The binder covered a stretch of β-strands and the neighboring loops on a GCN5-related N-acetyltransferase from Exiguobacterium, reaching as far as the start of a helix. Every structure and effect reported here came from prediction, not from measurement.

Target sequence: MELKRADQKIEAYQEGQAVGEITYSDTKGGKWIIDHTYVDPNHRNQQIGEQLVKAIVEWAREEQVKLLPLCPFAKKEFEQTPDYADVSA

Starting minibinder, 63 residues: DRELLDEFLEFMEEHLSRPRSPEAHRAAYRAFKREFGPRAKRGLRIFKRILRRRHGEDFEIDD

In silico complex, binder last:
């Protein structure tokens, strides 16, 4: 599986097929709002959503911004992952 | 203004962090616009973008 950063999103590809994405909205105040997480229903149980959240956390660390996990999937993932506290808004 | 940003984020989290009906989200947008509108143009744009990501690009929102 390959993860690609694009304009305010990260896309997940498997064998060239889009299988998921995570998007954010930039507040221009040092915070990104994670506002949508999508995983192809045919690829559930492959931890694609978890990998997308991990990837956007890594991106936020590089950019020195904080994340507000607004979408329900990302919110649950942050609640369950103490390691993400350094980028929690 | 940091206080305005914090108020915006708190409102967003209260109203958009859980699945709700399209009608509930339209009502939340109208309330946000009424309370913050002149001071929060970027917040209004972000709010609309989120609703369209959740309900479709043709989701009608009162401006």
């Amino acid at each position: 599986m390959e993860l690609k950063r694009a304009d305010q999103k990260i896309e997940a590809y498997q064998e060239g097929q889009a299988v998921g994405e995570i998007t954010y909205s930039d507040t221009k105040g040092g915070k990104w709002i994670i506002d949508h997480t999508y995983v192809d229903p045919n690829h559930r149980n492959q931890q694609i959503g978890e990998q997308l959240v991990k990837a956007i956390v890594e991106w936020a660390r590089e950019e020195q911004v904080k994340l507000l996990p607004l979408c329900p999937f990302a919110k649950k993932e942050f609640e369950q992952t103490p390691d993400y506290a350094d980028v929690s808004a | 203004d940091r206080e305005l940003l914090d108020e915006f984020l708190e409102f967003m989290e209260e109203h958009l962090s859980r699945p709700r009906s399209p009608e509930a989200h339209r009502a939340a947008y109208r309330a946000f616009k009424r309370e913050f509108g002149p001071r929060a143009k970027r917040g209004l744009r972000i709010f609309k973008r989120i609703l369209r990501r959740r309900h479709g690009e043709d989701f009608e929102i009162d401006d």

On the binder's first helix, Leu5, Phe8, Leu9, Met12 and Leu16 lay across target Thr27, Lys31, Ile33, Leu68 and Leu70, and Asp6 formed a salt bridge with target Lys31. On its third helix, Arg42, Ile46, Ile50 and Arg53 met a more polar strip that included target Thr23, Ser25, Lys28 and Asp35. A script made each set of binder edits on the best design so far, called the baseline.

The first design changed Arg18 to Glu and Arg42 to Asn, and ranked about level with the start. Neither side chain at loop position 18 held a steady contact. The shorter Asn42 gave up target Lys28, and binder Phe8 and Met12 lost their packing, at no evident net cost. The edits were not kept.

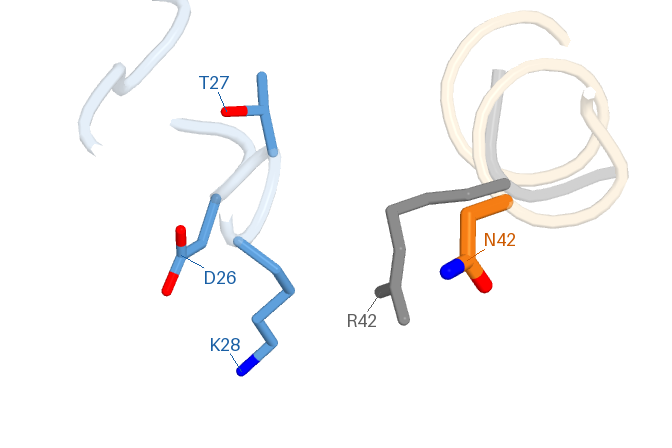
Arg42 to Asn near target Asp26, Thr27 and Lys28, with the old side chain gray, the new one orange and target residues blue. Throughout, dashed lines are the polar contacts of just the one model drawn; the text follows the consensus of the predictions, so the two can differ.

Changing Leu5 to Met, Leu9 to Lys and Ile46 to Glu gave a far poorer predicted binder, which could not be placed reliably on the target. Leu9 had rested against target Lys31, Ile33 and Leu68, and Ile46 against target Ser25. Burying new charges at these sites was probably costly, although no edit was isolated.

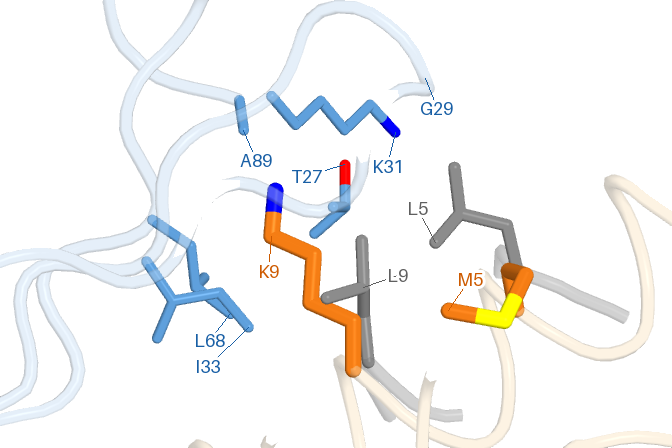
Leu9 to Lys and Leu5 to Met, overlaid on the baseline pose near target Thr27, Lys31, Ile33 and Leu68.

With Phe8 to Ile, Pro19 to Asp and Arg42 to Asn, predicted affinity was essentially unchanged, and the baseline stood. The three positions lost most or all of their contact with target Ile33, Pro72 and Lys28, respectively, suggesting that the starting design depended little on those contacts.

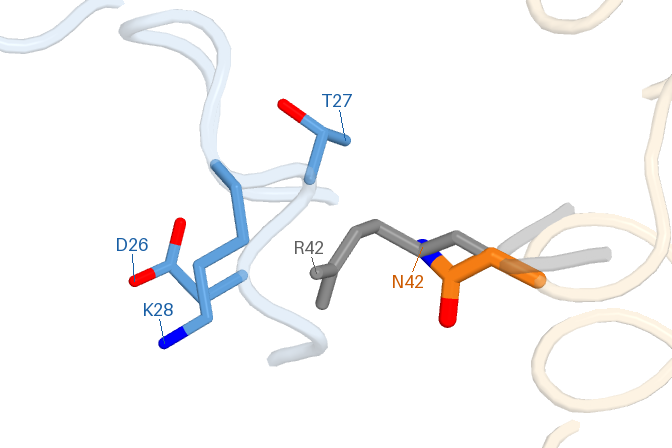
Arg42 to Asn beside target Asp26, Thr27 and Lys28.

A design combining Phe8 to Ile, Lys41 to Arg and Arg54 to Trp ranked better and became the baseline. Arg54 had only grazed the target, whereas Trp54 hydrogen-bonded to the backbone of target Asp35. Ile8 and Arg41 made no lasting contact, and binder Met12 and Pro19 lost theirs. The indole, a broad ring carrying a hydrogen-bond donor, was a plausible source of the gain but was not tested alone.

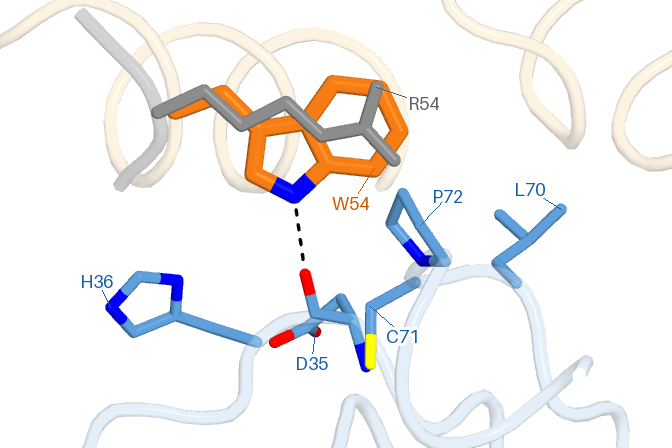
Arg54 to Trp among target Asp35, His36, Leu70, Cys71 and Pro72.

Predicted affinity rose with Glu10 to Arg and Pro19 to Asp, and both were carried forward. Neither position steadily touched the target before or after. However, binder Arg20 now hydrogen-bonded to the backbone of target Leu70 and lay against Pro72, so the effect may have come through a rearranged loop. Binder Leu5 also gained target Lys31, while binder Ser17 lost a hydrogen bond to target Lys75.

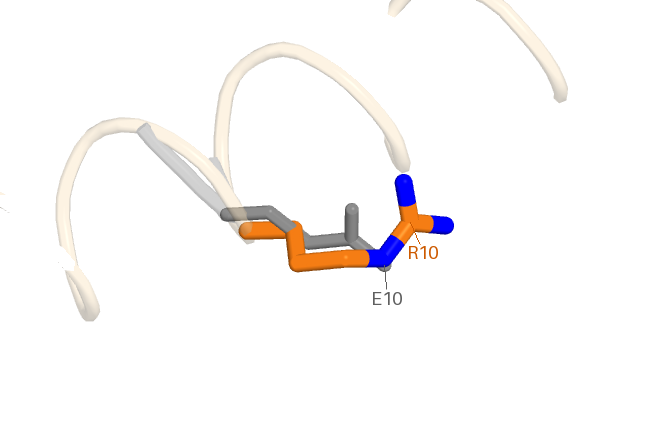
Glu10 to Arg, with no target residue close enough to draw.

The edits Asp6 to Glu, Glu13 to Arg and Leu16 to Tyr were computed to be highly unfavorable, and no dependable binding arrangement emerged. The original residues had engaged target Lys31, Leu68 and Leu70, respectively. A positive charge near target Lys75, a bulkier ring or a displaced salt bridge could each have contributed.

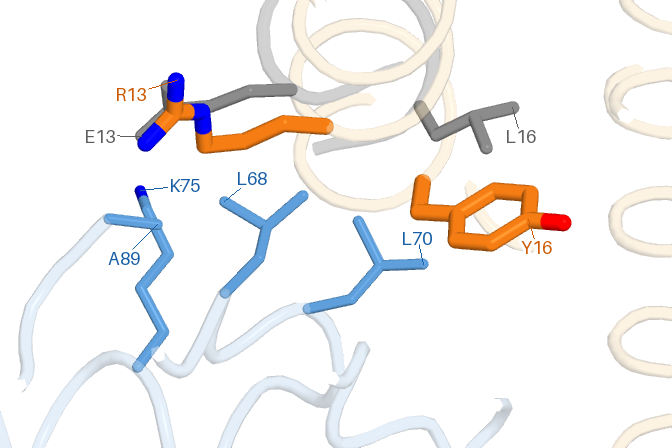
Glu13 to Arg and Leu16 to Tyr near target Leu68, Leu70, Lys75 and Ala89.

Met12 to Trp together with Arg20 to Trp ranked worse. Trp12 reached target Ile33 and Leu70 more fully than methionine had, but binder Leu9, Glu13 and Leu16 each lost a contact, perhaps through crowding. Trp20 stayed against target Pro72 without arginine's hydrogen bond to the Leu70 backbone.

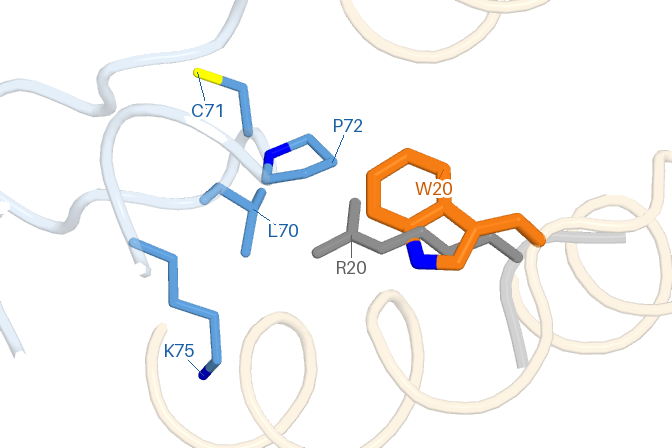
Arg20 to Trp beside target Leu70, Cys71, Pro72 and Lys75.

After the edits Met12 to Glu, Ile46 to Ser and Trp54 to Val, the modelled interaction became much weaker, and the binder's placement was uncertain. Ile46 had covered target Ser25 and Thr27, and Trp54 had spanned target Asp35 and Leu70. Shrinking both, while setting a charge beside target Ile33 and Leu70, probably undermined both contacting helices.

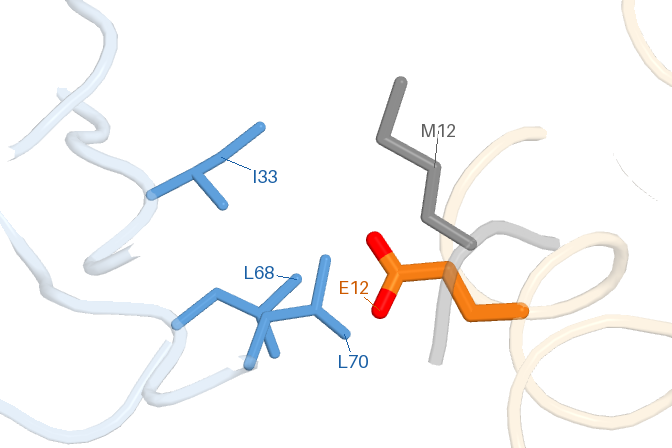
Met12 to Glu, overlaid on the baseline pose near target Ile33, Leu68 and Leu70.

Predicted affinity fell sharply with Arg20 to Glu and Ile46 to Val. Glu20 retained neither the backbone hydrogen bond to target Leu70 nor the contact with Pro72, consistent with a carboxylate being unable to replace arginine as a donor. Val46, one carbon smaller, only skimmed target Ser25 and Thr27. Either loss could have dominated.

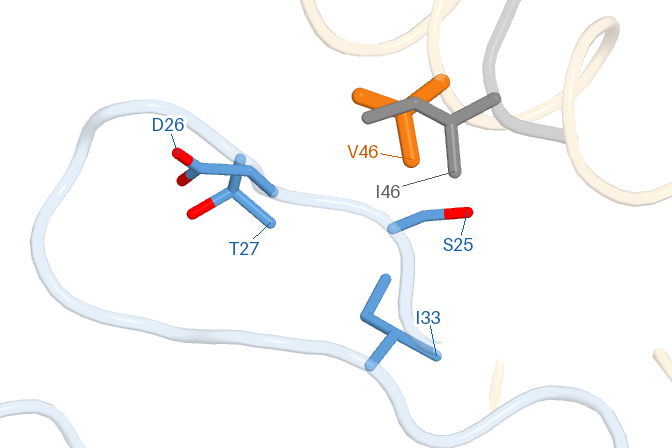
Ile46 to Val facing target Ser25, Asp26, Thr27 and Ile33.

The design carrying Glu13 to Gln and Arg42 to Pro ranked far worse. Gln13 still lay against target Leu68, but Pro42 lost target Thr27 and Lys28, and binder Leu5 and Arg20 also shed contacts. Proline may have distorted the third helix, and removing a negative charge near target Lys75 may have added to the cost.

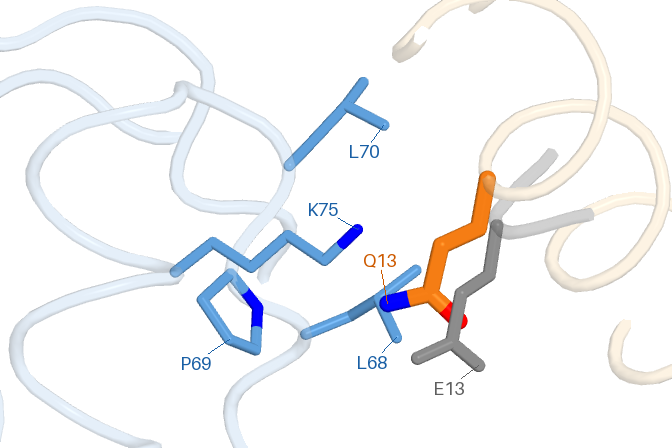
Glu13 to Gln near target Leu68, Pro69, Leu70 and Lys75.

Leu9 to Tyr with Ile50 to Val produced a much poorer predicted binder. Tyr9 kept target Leu68 but exchanged Lys31 and Ile33 for Pro69 and Leu70, hydrogen-bonding to the Pro69 backbone. Val50 kept target Asp35 and added Leu70. Binder Leu5 lost target Gly29 and Lys31, suggesting that the larger ring shifted the first helix in a way that new contacts did not offset.

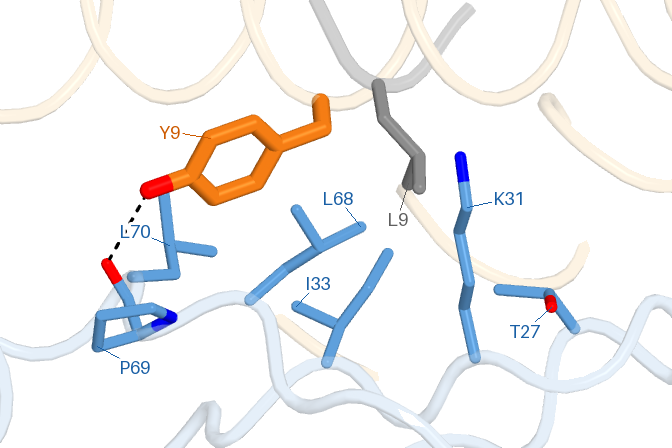
Leu9 to Tyr among target Lys31, Ile33, Leu68, Pro69 and Leu70.

With Asp1 to Ser and Leu5 to Ile, the modelled interaction grew stronger, and this design became the baseline. Position 1 had no stable partner either way, and Ile5 touched target Thr27, Gly29 and Lys31 just as leucine had. These contacts did not explain the gain.

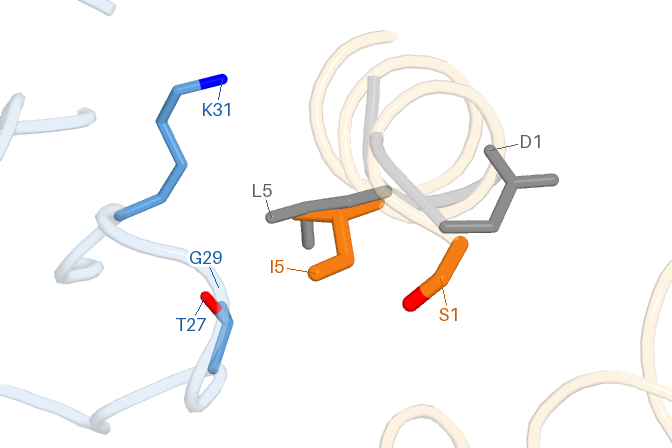
Leu5 to Ile and Asp1 to Ser, with target Thr27, Gly29 and Lys31.

Arg18 to Glu and Arg42 to Asn, repeated on this baseline, ranked far worse. Glu18 gained a hydrogen bond to target His36 and contact with Pro72, while Asn42 traded packing on target Thr27 and Lys28 for a bond to the Thr27 backbone. Meanwhile, binder Ile5 lost target Thr27 and Lys31, and binder Glu13 lost its salt bridge to target Lys75. The same pair had been neutral at the start, so its effect evidently depended on the surrounding sequence.

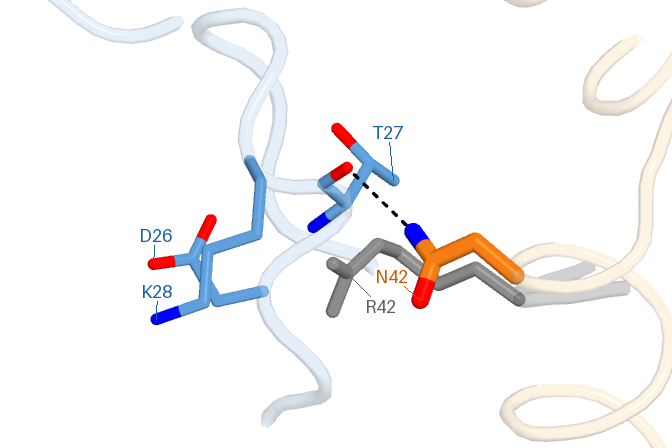
Arg42 to Asn alongside target Asp26, Thr27 and Lys28.

Ser17 to Asn and Ile46 to Thr were together computed to be unfavorable. Position 17 left target Lys75 for a hydrogen bond to the Leu70 backbone, and Thr46 made only glancing contact with target Ser25. As with valine, the smaller side chain at position 46 seemed to fill the site less well.

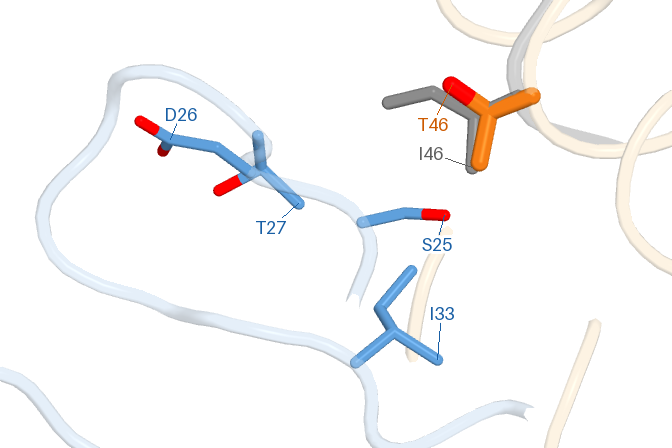
Ile46 to Thr facing target Ser25, Asp26, Thr27 and Ile33.

When Ile5 to Leu accompanied Arg18 to Glu and Arg42 to Asn, predicted affinity fell. Leu5 held target Thr27, Gly29 and Lys31, and Glu18 and Asn42 again formed their hydrogen bonds, but binder Glu13 and Ser17 lost target Lys75, and binder Arg20 lost its backbone bond. The drop was smaller than with the pair alone, so isoleucine was apparently not preferable at position 5 in every setting.

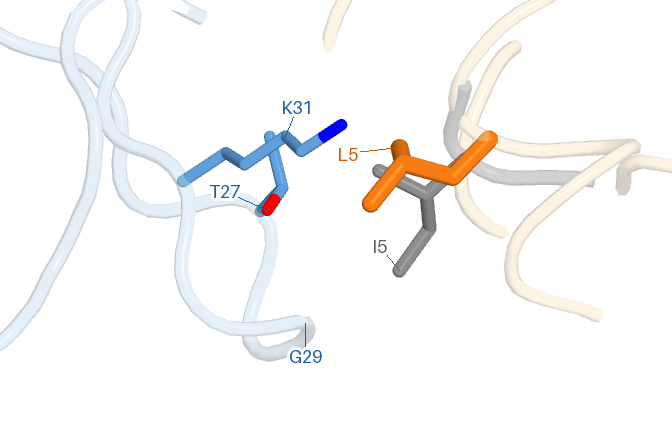
Ile5 to Leu beside target Thr27, Gly29 and Lys31.

Met12 to Phe with Arg18 to Glu weakened the modelled interaction greatly. Phe12 retained target Ile33 and Glu18 reached target Pro72, yet binder Ile5 lost target Lys31, and binder Glu13 and Ser17 lost target Lys75. Every Glu18 design on this baseline lacked the Glu13 salt bridge, which cast suspicion on that edit without isolating it.

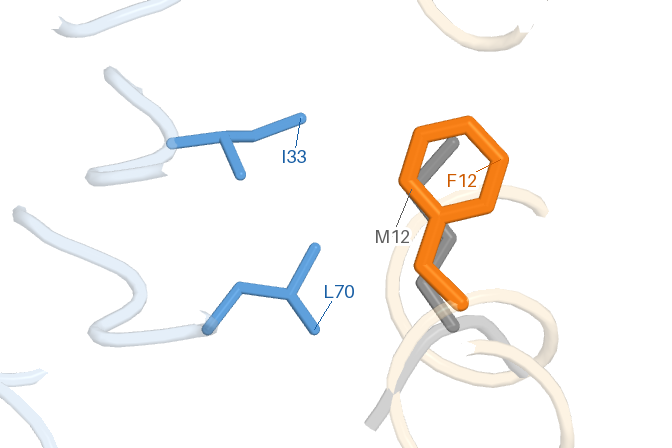
Met12 to Phe near target Ile33 and Leu70.

The best design was the one that introduced Ser1 and Ile5, having inherited Ile8, Arg10, Asp19, Arg41 and Trp54. It ranked far better than the start, and its interface was predicted with confidence.

Final sequence: SRELIDEILRFMEEHLSRDRSPEAHRAAYRAFKREFGPRARRGLRIFKRILRRWHGEDFEIDD

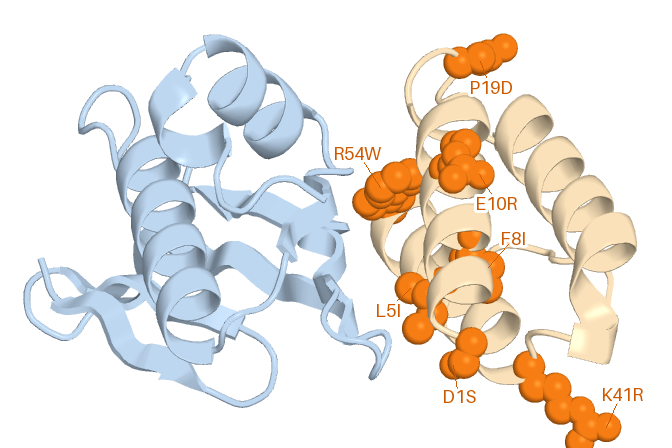
The final complex, with the target pale blue, the binder pale orange and side chains that differ from the start as orange spheres.

Overall, the predictions favored medium-sized nonpolar side chains at binder positions 5, 9, 12 and 16, running from target Thr27 across Ile33, Leu68 and Leu70, with acidic residues at binder positions 6 and 13 pairing with target Lys31 and Lys75. They also favored binder Arg20 and Trp54, which each combined packing with a hydrogen bond to the target backbone. Along the polar strip, the preferred binder set Arg42 on target Thr27 and Lys28, Ile46 on target Ser25 and Ile50 on target Asp35, while its unedited Arg53 formed a salt bridge with target Glu21.

Because edits came in groups, the features to avoid remained inferences. Poorer predicted binders carried charged or aromatic residues at positions 9 or 12, smaller or polar residues at 46, proline at 42, or replacements for Glu13 or Arg20. On the final baseline, designs with Glu18 also ranked worse, and new hydrogen bonds did not appear to compensate for lost packing and salt bridges along the first helix.